# Reading a nanobody interface on a PqqD family protein

The surface this nanobody covers is a stretch of β-strands on a bacterial PqqD family protein, together with a neighbouring loop and part of a helix.

Target sequence: MATPARIATDTTLTISSDAVSTSTPGETVILDPASGKYFGLDGVGTRVWELLQTAPTYGTVVATIVDEYDVDADTCERDVRALLVDLRDRGLVRFEGESA

Starting nanobody: QVQLVESGGGLVQAGGSLRLSCAASGRTISNYITAWFRQAPGKEREFVAAVIRSGGTMYADSVKGRFTISRDNAKNTVFLQMNSLKPEDTAVYYCAAERWDGRGYYSADDGYWGQGTQVTVSS

Co-folded model of the target and the binder:
């Protein structure tokens, strides 16, 4: 399938201020109040969402996940990028430096 | 299949409390994300609260601090404790359950819904 769009390493990632979420180990559910829809994340996605709370750079997120999960860096980067692009397309995450 | 029956609605004065119940049959509700939604006349249905499969909870900003969702797995029932009720909480409250499969979001059209219970808060 198509490769997810590239994200610059120093891109800052911020969560929509309107998003509501809850997390337990291994499960995150996010509500977009504007649409009334909710989305779920598990596994590594839960950890990515946790990292996003501090408005990190993309590079920091990828490096943290590679280190914590001891996984292949190229596969991890692709999977994290795909997730982040999906969250952006849903309006849950914004890539700073691409706005305006 | 899952059947959901809400109860506990009624008329209450502002500042009062009600406890809604959503009793499930047919399937174990702990395997589902279960939520309360509400709809006031002339308005779109809005999210109120949810309990996720693993036990985490979330709330709409308008009810946070006043409402508490909980699940009793032994009774196969989800509750909504509503405190400090306001006239703007007046609505039909619906229980909805959707199975979690890790694939994004759930549609109301693909979930199981109760019949609703009326909550009316007088000033």
């Amino acid at each position: 399938m198509a490769t997810p769009a590239r994200i610059a390493t120093d891109t800052t990632l911020t969560i929509s201020s309107d998003a509501v979420s809850t997390s337990t180990p291994g499960e995150t559910v996010i509500l977009d109040p504007a649409s009334g829809k909710y989305f779920g994340l598990d596994g590594v996605g839960t950890r990515v969402w946790e990292l996003l709370q501090t408005a990190p750079t993309y590079g920091t997120v990828v490096a943290t996940i590679v280190d914590e999960y001891d996984v292949d860096a190229d596969t991890c980067e692709r999977d994290v990028r795909a997730l982040l692009v999906d969250l952006r397309d849903r309006g849950l995450v914004r890539f700073e430096g691409e706005s305006a | 299949q899952v059947q959901l029956v809400e109860s506990g609605g009624g008329l209450v004065q502002a500042g009062g409390s009600l406890r809604l119940s959503c009793a499930a049959s047919g399937r174990t509700i702990s395997n589902y994300i279960t939520a309360w939604f509400r709809q006031a006349p002339g308005k779109e249905r809005e999210f109120v609260a949810a309990v996720i499969r693993s036990g985490g909870t979330m709330y709409a900003d308008s009810v946070k601090g006043r409402f508490t969702i909980s699940r009793d797995n032994a009774k196969n029932t989800v509750f909504l404790q509503m405190n400090s009720l306001k006239p703007e909480d007046t609505a039909v409250y619906y229980c909805a359950a959707e199975r979690w499969d890790g694939r994004g979001y759930y549609s109301a059209d693909d979930g199981y819904w109760g019949q609703g219970t009326q909550v009316t808060v007088s000033s």

Numbering runs sequentially along each chain, without an antibody scheme. The binder's CDR1 and CDR2 lie against target strand residues including Thr22, Glu27 and Val29, while CDR3 follows target residues Lys37 to Leu41 and reaches helical Arg90. All structures and changes in binding here are computed, and none is measured. Each round alters the binder and is compared with the running best, initially the starting nanobody.

## Round 1

Is the p.Ile33Glu variant going to bind the target worse?

Prediction: Yes, far worse. In CDR1, Ile33 rests against target Val29 and Tyr38; with glutamate, the complex cannot be placed reliably. A charge probably suits this hydrophobic patch poorly. Isoleucine stays.

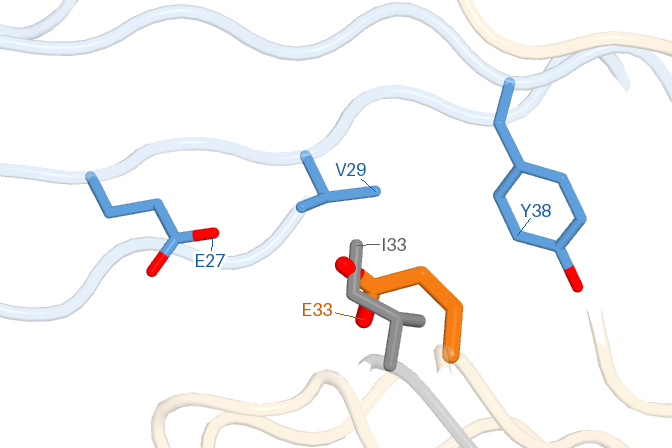
The p.Ile33Glu site beside Glu27, Val29 and Tyr38, with the old side chain gray, the new one orange and target residues blue. Here and below, any dashes link polar atoms that lie close in one sampled model; some don't hold up in repeat predictions, and the text doesn't count them.

## Round 2

Would p.Tyr106Phe likely compromise the binder's hold?

Prediction: Unlikely; the hold would probably tighten. This CDR3 ring stays against target Tyr38 and gains a backbone-to-backbone hydrogen bond with it, while binder Ala108 also comes to meet Tyr38. Shedding the hydroxyl may let the loop settle along the strand. Phe106 joins the running best.

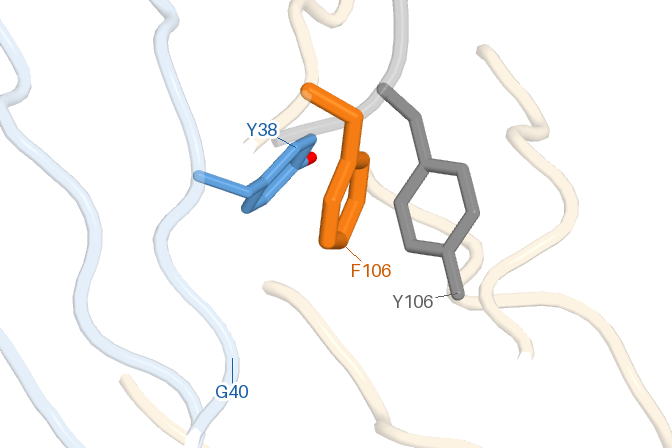
The p.Tyr106Phe site with target Tyr38 and Gly40.

## Round 3

What impact does p.Gly56Phe have on binding strength?

Prediction: Strength decreases sharply. Gly56 in CDR2 only grazes target Thr22 and Thr24, and phenylalanine leaves no trustworthy binding arrangement. The loop may lack room for a ring or need glycine's flexibility. Glycine stays.

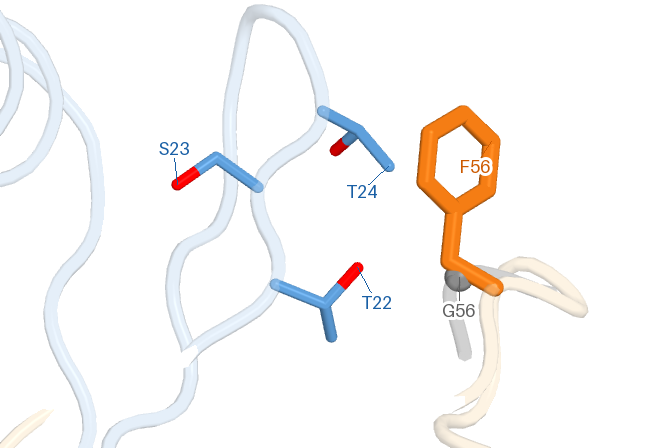
The p.Gly56Phe site with target Thr22, Ser23 and Thr24.

## Round 4

Which direction does binding move with p.Ile33Leu?

Prediction: Nowhere; it stays about flat. Leucine leans on target Tyr38 as isoleucine does, suggesting that either hydrophobic shape serves. The running best keeps Ile33.

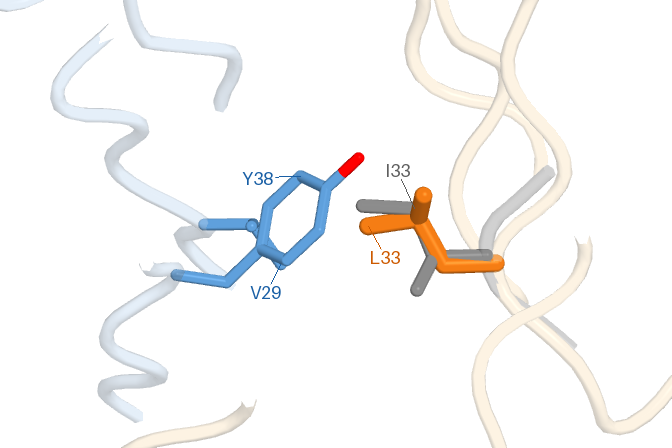
The p.Ile33Leu site with target Val29 and Tyr38.

## Round 5

What does p.Arg103Pro do to the interaction?

Prediction: It tightens the interaction. Arg103 in CDR3 has no lasting partner, whereas proline sits against Asp42 in the target's loop. Its ring may also steady CDR3 in a useful shape. Pro103 is carried forward.

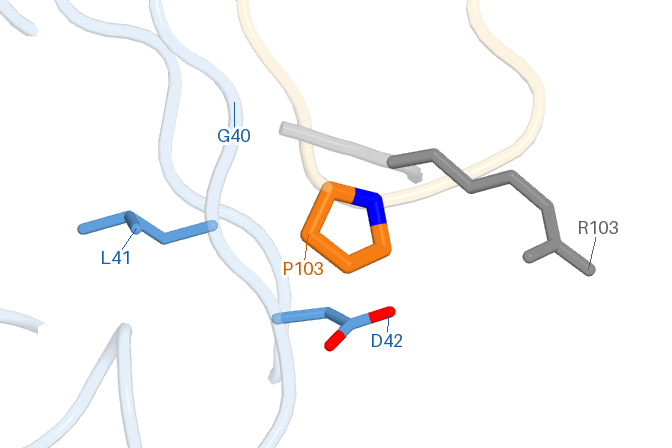
The p.Arg103Pro site with target Gly40, Leu41 and Asp42.

## Round 6

Is the p.Met58Glu/p.Trp100His/p.Ala108Phe variant going to bind worse?

Prediction: Yes, worse. In CDR2, Glu58 keeps methionine's contacts with target Val20, Ser21 and Thr22 but loses Val29, Leu31 and Tyr38. In CDR3, His100 trades target Glu27, Gly40 and Leu41 for Tyr38, and Phe108 adds Leu31. Lost hydrophobic coverage is a plausible cause, though no substitution is isolated. None is kept.

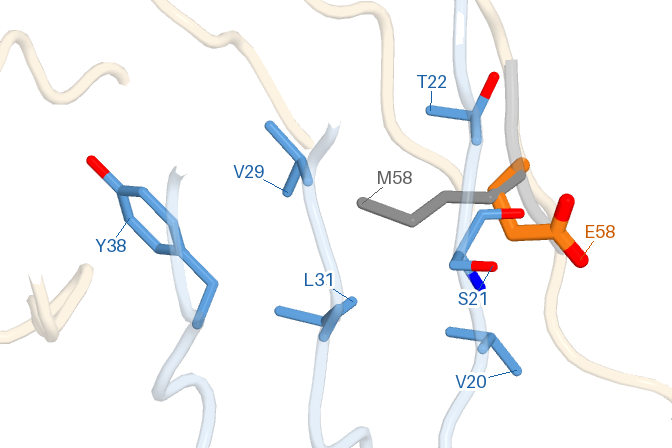
The p.Met58Glu site with target Val20, Ser21, Thr22, Val29, Leu31 and Tyr38.

## Round 7

Would p.Met58Phe/p.Arg99Glu/p.Pro103Ser likely compromise the hold?

Prediction: Yes, it likely would. Phe58 reaches the same target residues as methionine, and CDR3 position 99 stays unengaged with either charge. Ser103 merely brushes target Gly40 and Asp42, giving up proline's closer fit. That loss may matter, but the other substitutions could contribute. All are dropped.

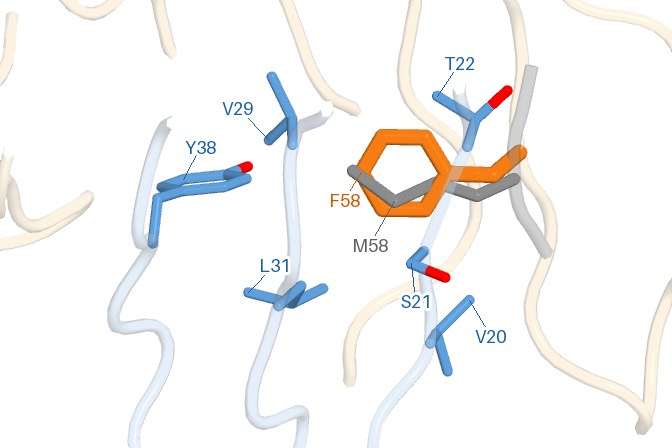
The p.Met58Phe site with target Val20, Ser21, Thr22, Val29, Leu31 and Tyr38.

## Round 8

How does p.Ile33Val/p.Pro103Gly/p.Ser107Tyr affect binding strength?

Prediction: Strength decreases greatly. Val33 still meets target Val29 and Tyr38, Gly103 makes a backbone hydrogen bond to Asp42, and Tyr107 in CDR3 remains peripheral, like serine. However, binder Tyr105 loses target Lys37, and binder Ala108 loses the backbone bond it has been making with Gly36. CDR3 may be shifting, with no single substitution clearly responsible. The running best stands.

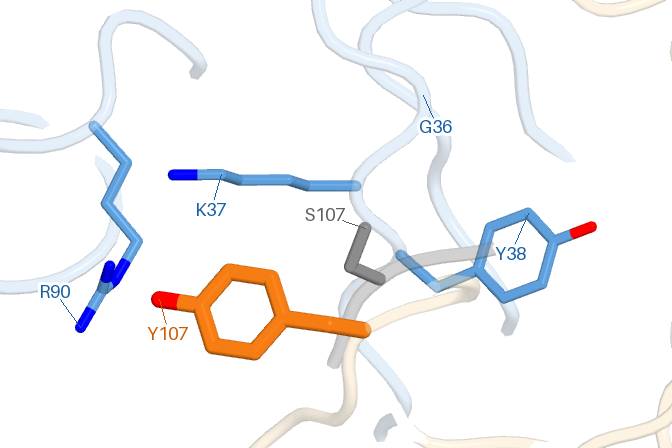
The p.Ser107Tyr site with target Gly36, Lys37, Tyr38 and Arg90.

## Round 9

Which way does binding move with p.Pro103Thr?

Prediction: Downward. Threonine touches target Gly40 and Leu41 as well as Asp42, so the contacts do not explain the decline. Proline's advantage may lie in restraining the backbone. Pro103 stays.

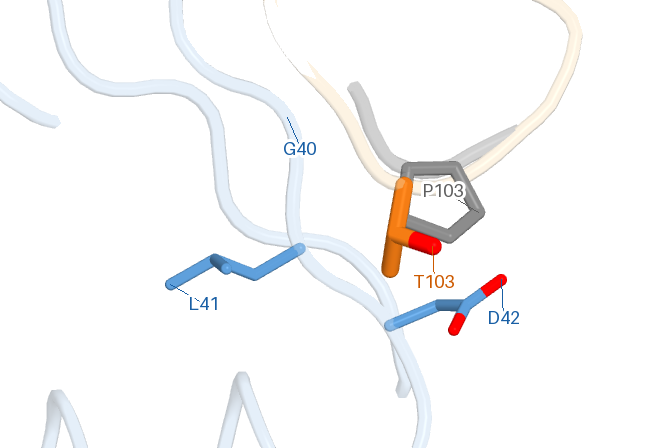
The p.Pro103Thr site with target Gly40, Leu41 and Asp42.

## Round 10

What does p.Gly56Pro/p.Trp100Phe/p.Phe106Tyr do to the interaction?

Prediction: It loosens the interaction. Pro56 presses against target Thr22 and Thr24, but nearby binder Ser54 loses its hydrogen bond to Thr24. Phe100 keeps target Gly40 and exchanges Glu27 and Leu41 for Val29. Tyr106 reverses an earlier gain yet retains the backbone bond to Tyr38, so that bond does not require phenylalanine. The cost cannot be apportioned, and nothing is kept.

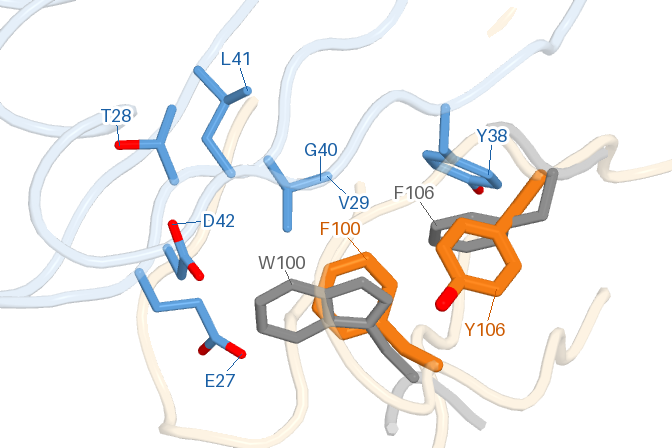
The p.Trp100Phe/p.Phe106Tyr sites with target Glu27, Val29, Tyr38, Gly40 and Leu41.

## Round 11

Is the p.Tyr105Phe variant going to bind worse?

Prediction: No, about equally. Either CDR3 ring lies against target Lys37, Phe39 and Arg90, so the hydroxyl seems to add little. Tyr105 remains for this round.

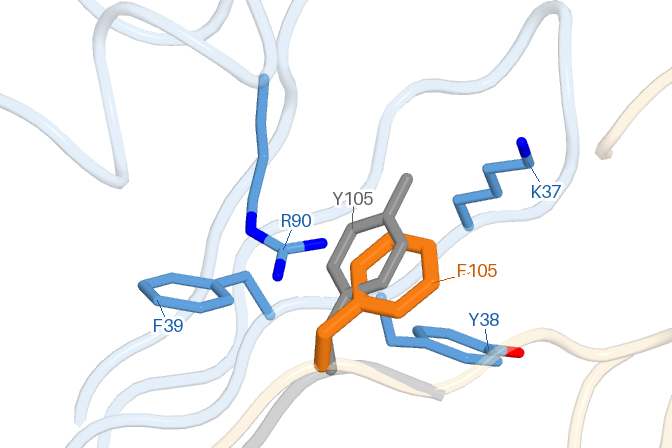
The p.Tyr105Phe site with target Lys37, Phe39 and Arg90.

## Round 12

Would p.Trp100Tyr/p.Tyr105Glu likely compromise the hold?

Prediction: Unlikely; it would probably tighten. Tyr100 leaves target Gly40 and Leu41, meets Val29 and hydrogen-bonds to Glu27. Glu105 preserves the ring's contacts with target Lys37, Phe39 and Arg90 while adding salt bridges to the lysine and arginine. Both substitutions supply complementary polar groups, and this round cannot separate their effects. Both enter the running best.

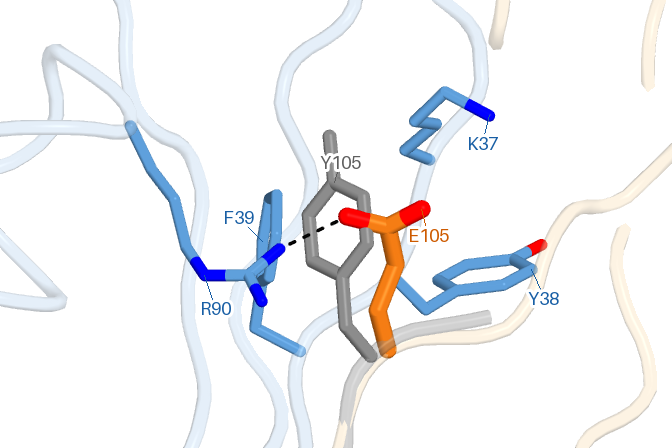
The p.Tyr105Glu site with target Lys37, Phe39 and Arg90.

## Round 13

What impact does p.Ile33Leu/p.Ser54Gly/p.Glu98Asn have on binding strength?

Prediction: Strength increases. Leu33 reaches target Val29 as well as Tyr38, though leucine alone made little difference earlier. Gly54 in CDR2 surrenders serine's hydrogen bonds to target Thr24 and Glu27, and Asn98 in CDR3 only skims Tyr38, as glutamate does. These contacts do not readily explain the gain. The substitutions go forward together.

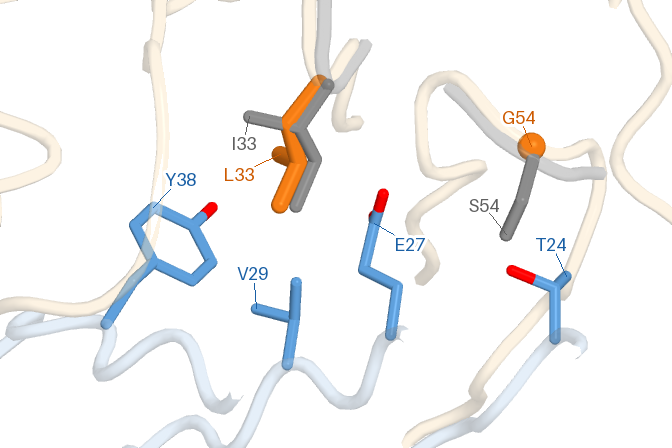
The p.Ile33Leu/p.Ser54Gly sites with target Thr24, Glu27, Val29 and Tyr38.

## Round 14

Which direction does binding move with p.Glu105Met?

Prediction: Downward. Methionine still reaches target Lys37 and Arg90 but cannot form salt bridges, and it loses Phe39. A long, flexible side chain apparently does not replace the charge. Glu105 stays.

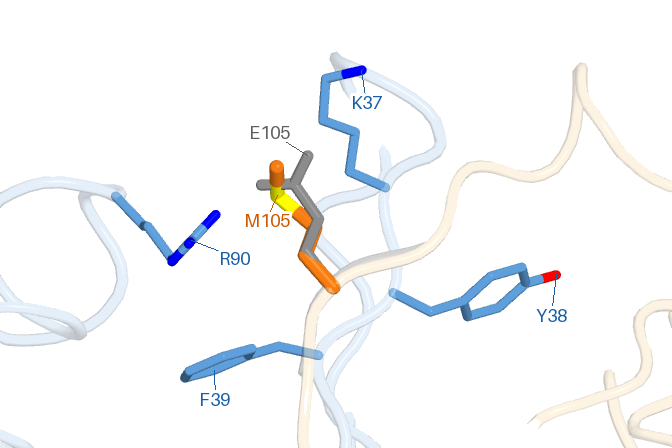
The p.Glu105Met site with target Lys37, Phe39 and Arg90.

## Round 15

What does p.Gly104Ala/p.Phe106Leu do to the interaction?

Prediction: It loosens the interaction greatly. These CDR3 positions keep their backbone bonds to target Gly40 and Tyr38, respectively. Elsewhere, binder Tyr100 loses its hydrogen bond to Glu27, and binder Pro103 loses a contact it has acquired with Leu41. The added methyl or the missing ring may disturb the loop. Neither substitution is kept.

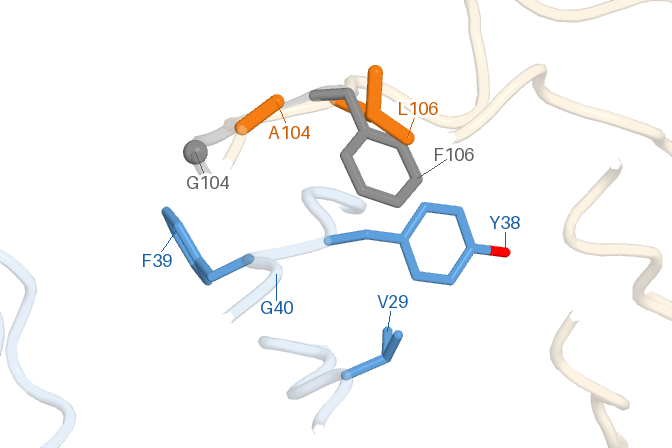
The p.Gly104Ala/p.Phe106Leu sites with target Val29, Tyr38, Phe39 and Gly40.

## Round 16

Is the p.Ala108Gly variant going to bind worse?

Prediction: Yes, far worse. Ala108 nestles against target Tyr38 and bonds backbone to backbone with Gly36; glycine sustains neither contact. Binder Gly104 also loses its backbone bond to Gly40. Removing a methyl and freeing the backbone may unsettle much of CDR3. Alanine stays.

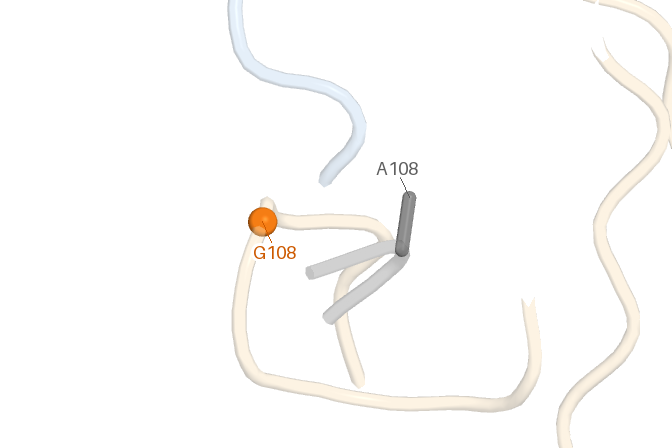
The p.Ala108Gly site, with the old binder overlaid on the new pose and no target residue near enough to draw.

## Round 17

Would p.Pro103Ser/p.Glu105Tyr likely compromise the hold?

Prediction: Yes, probably. Ser103 only brushes target Leu41 and Asp42, where proline fits closely. Tyr105 covers target Lys37, Phe39 and Arg90 without the salt bridges. Either loss could contribute, and the running best is unchanged.

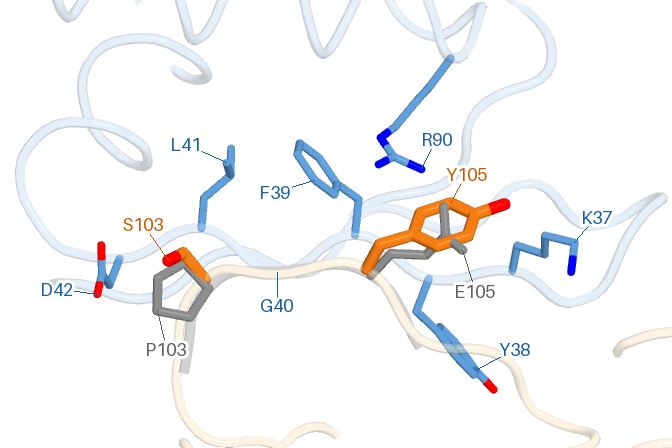
The p.Pro103Ser/p.Glu105Tyr sites with target Lys37, Phe39, Leu41, Asp42 and Arg90.

## Round 18

How does p.Glu105Tyr alone affect binding strength?

Prediction: Strength decreases. Tyrosine hydrogen-bonds to target Lys37 and touches Arg90, but the salt bridges and the Phe39 contact are gone. This isolates a benefit of glutamate over the original residue, probably from its negative charge. Glu105 is retained.

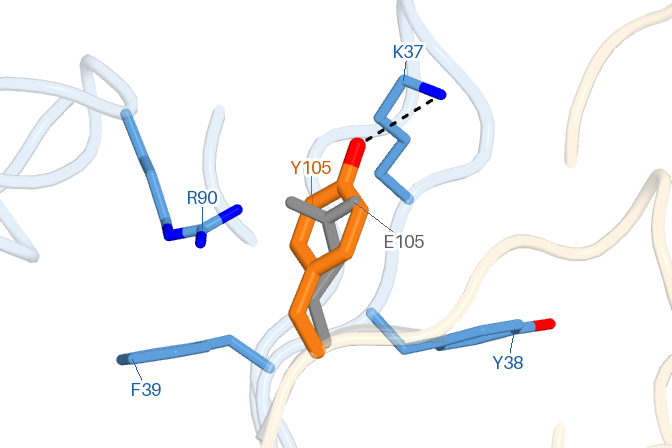
The p.Glu105Tyr site with target Lys37, Phe39 and Arg90.

## Round 19

Which way does binding move with p.Gly104Pro?

Prediction: Downward. The backbone bond to target Gly40 survives, but neighbouring binder Pro103 loses Leu41, as it does in the variant carrying Ala104. This position may need glycine's small size or backbone freedom. Gly104 stays.

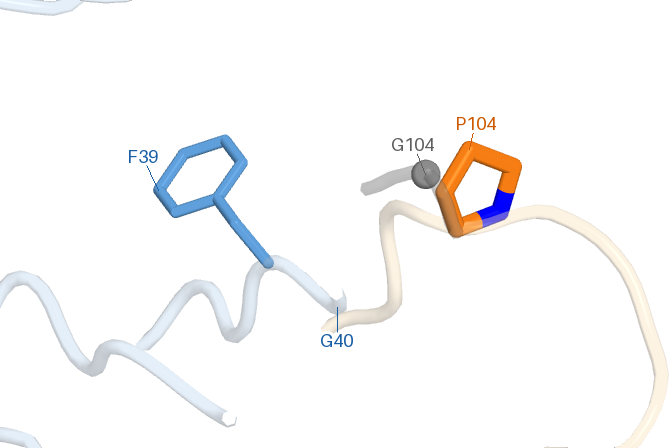
The p.Gly104Pro site with target Phe39 and Gly40.

## The resulting design

The overall best comes from round 13 and carries p.Ile33Leu/p.Ser54Gly/p.Glu98Asn/p.Trp100Tyr/p.Arg103Pro/p.Tyr105Glu/p.Tyr106Phe. It is predicted to bind far better than the starting nanobody, with a confidently modelled interface.

Final sequence: QVQLVESGGGLVQAGGSLRLSCAASGRTISNYLTAWFRQAPGKEREFVAAVIRGGGTMYADSVKGRFTISRDNAKNTVFLQMNSLKPEDTAVYYCAANRYDGPGEFSADDGYWGQGTQVTVSS

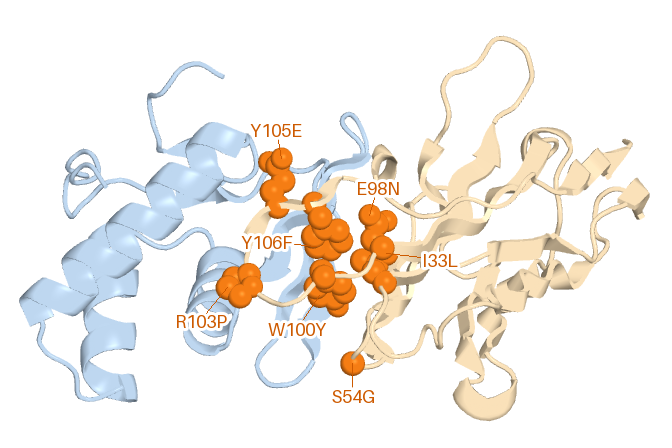
The whole final complex, with the target pale blue, the binder pale orange and side chains that differ from the start as orange spheres.

## What this target wants

The predictions favor a CDR3 that follows the target's strand, with backbone hydrogen bonds from binder Gly104, Phe106 and Ala108 to target Gly40, Tyr38 and Gly36. Around that arrangement they favor proline at 103 against target Leu41 and Asp42, glutamate at 105 pairing with Lys37 and Arg90, and phenylalanine over tyrosine at 106.

The target's hydrophobic patch of Val29, Leu31 and Tyr38 is covered by leucine or isoleucine at binder position 33, Met58 and framework Phe47. Nearby, binder Ile52 and Thr57 engage target Thr22, while Glu27 takes a hydrogen bond from binder Tyr100 and a salt bridge from binder Arg53. These are features of the final model whose individual worth is mostly untested, as is that of binder Gly54 and Asn98.

In the binder, the predictions argue most strongly against glutamate at 33, a bulky ring at 56 and glycine at 108. They also disfavor removing the charge at 105, or replacing Pro103 or Gly104, even when the new residue keeps or adds contacts.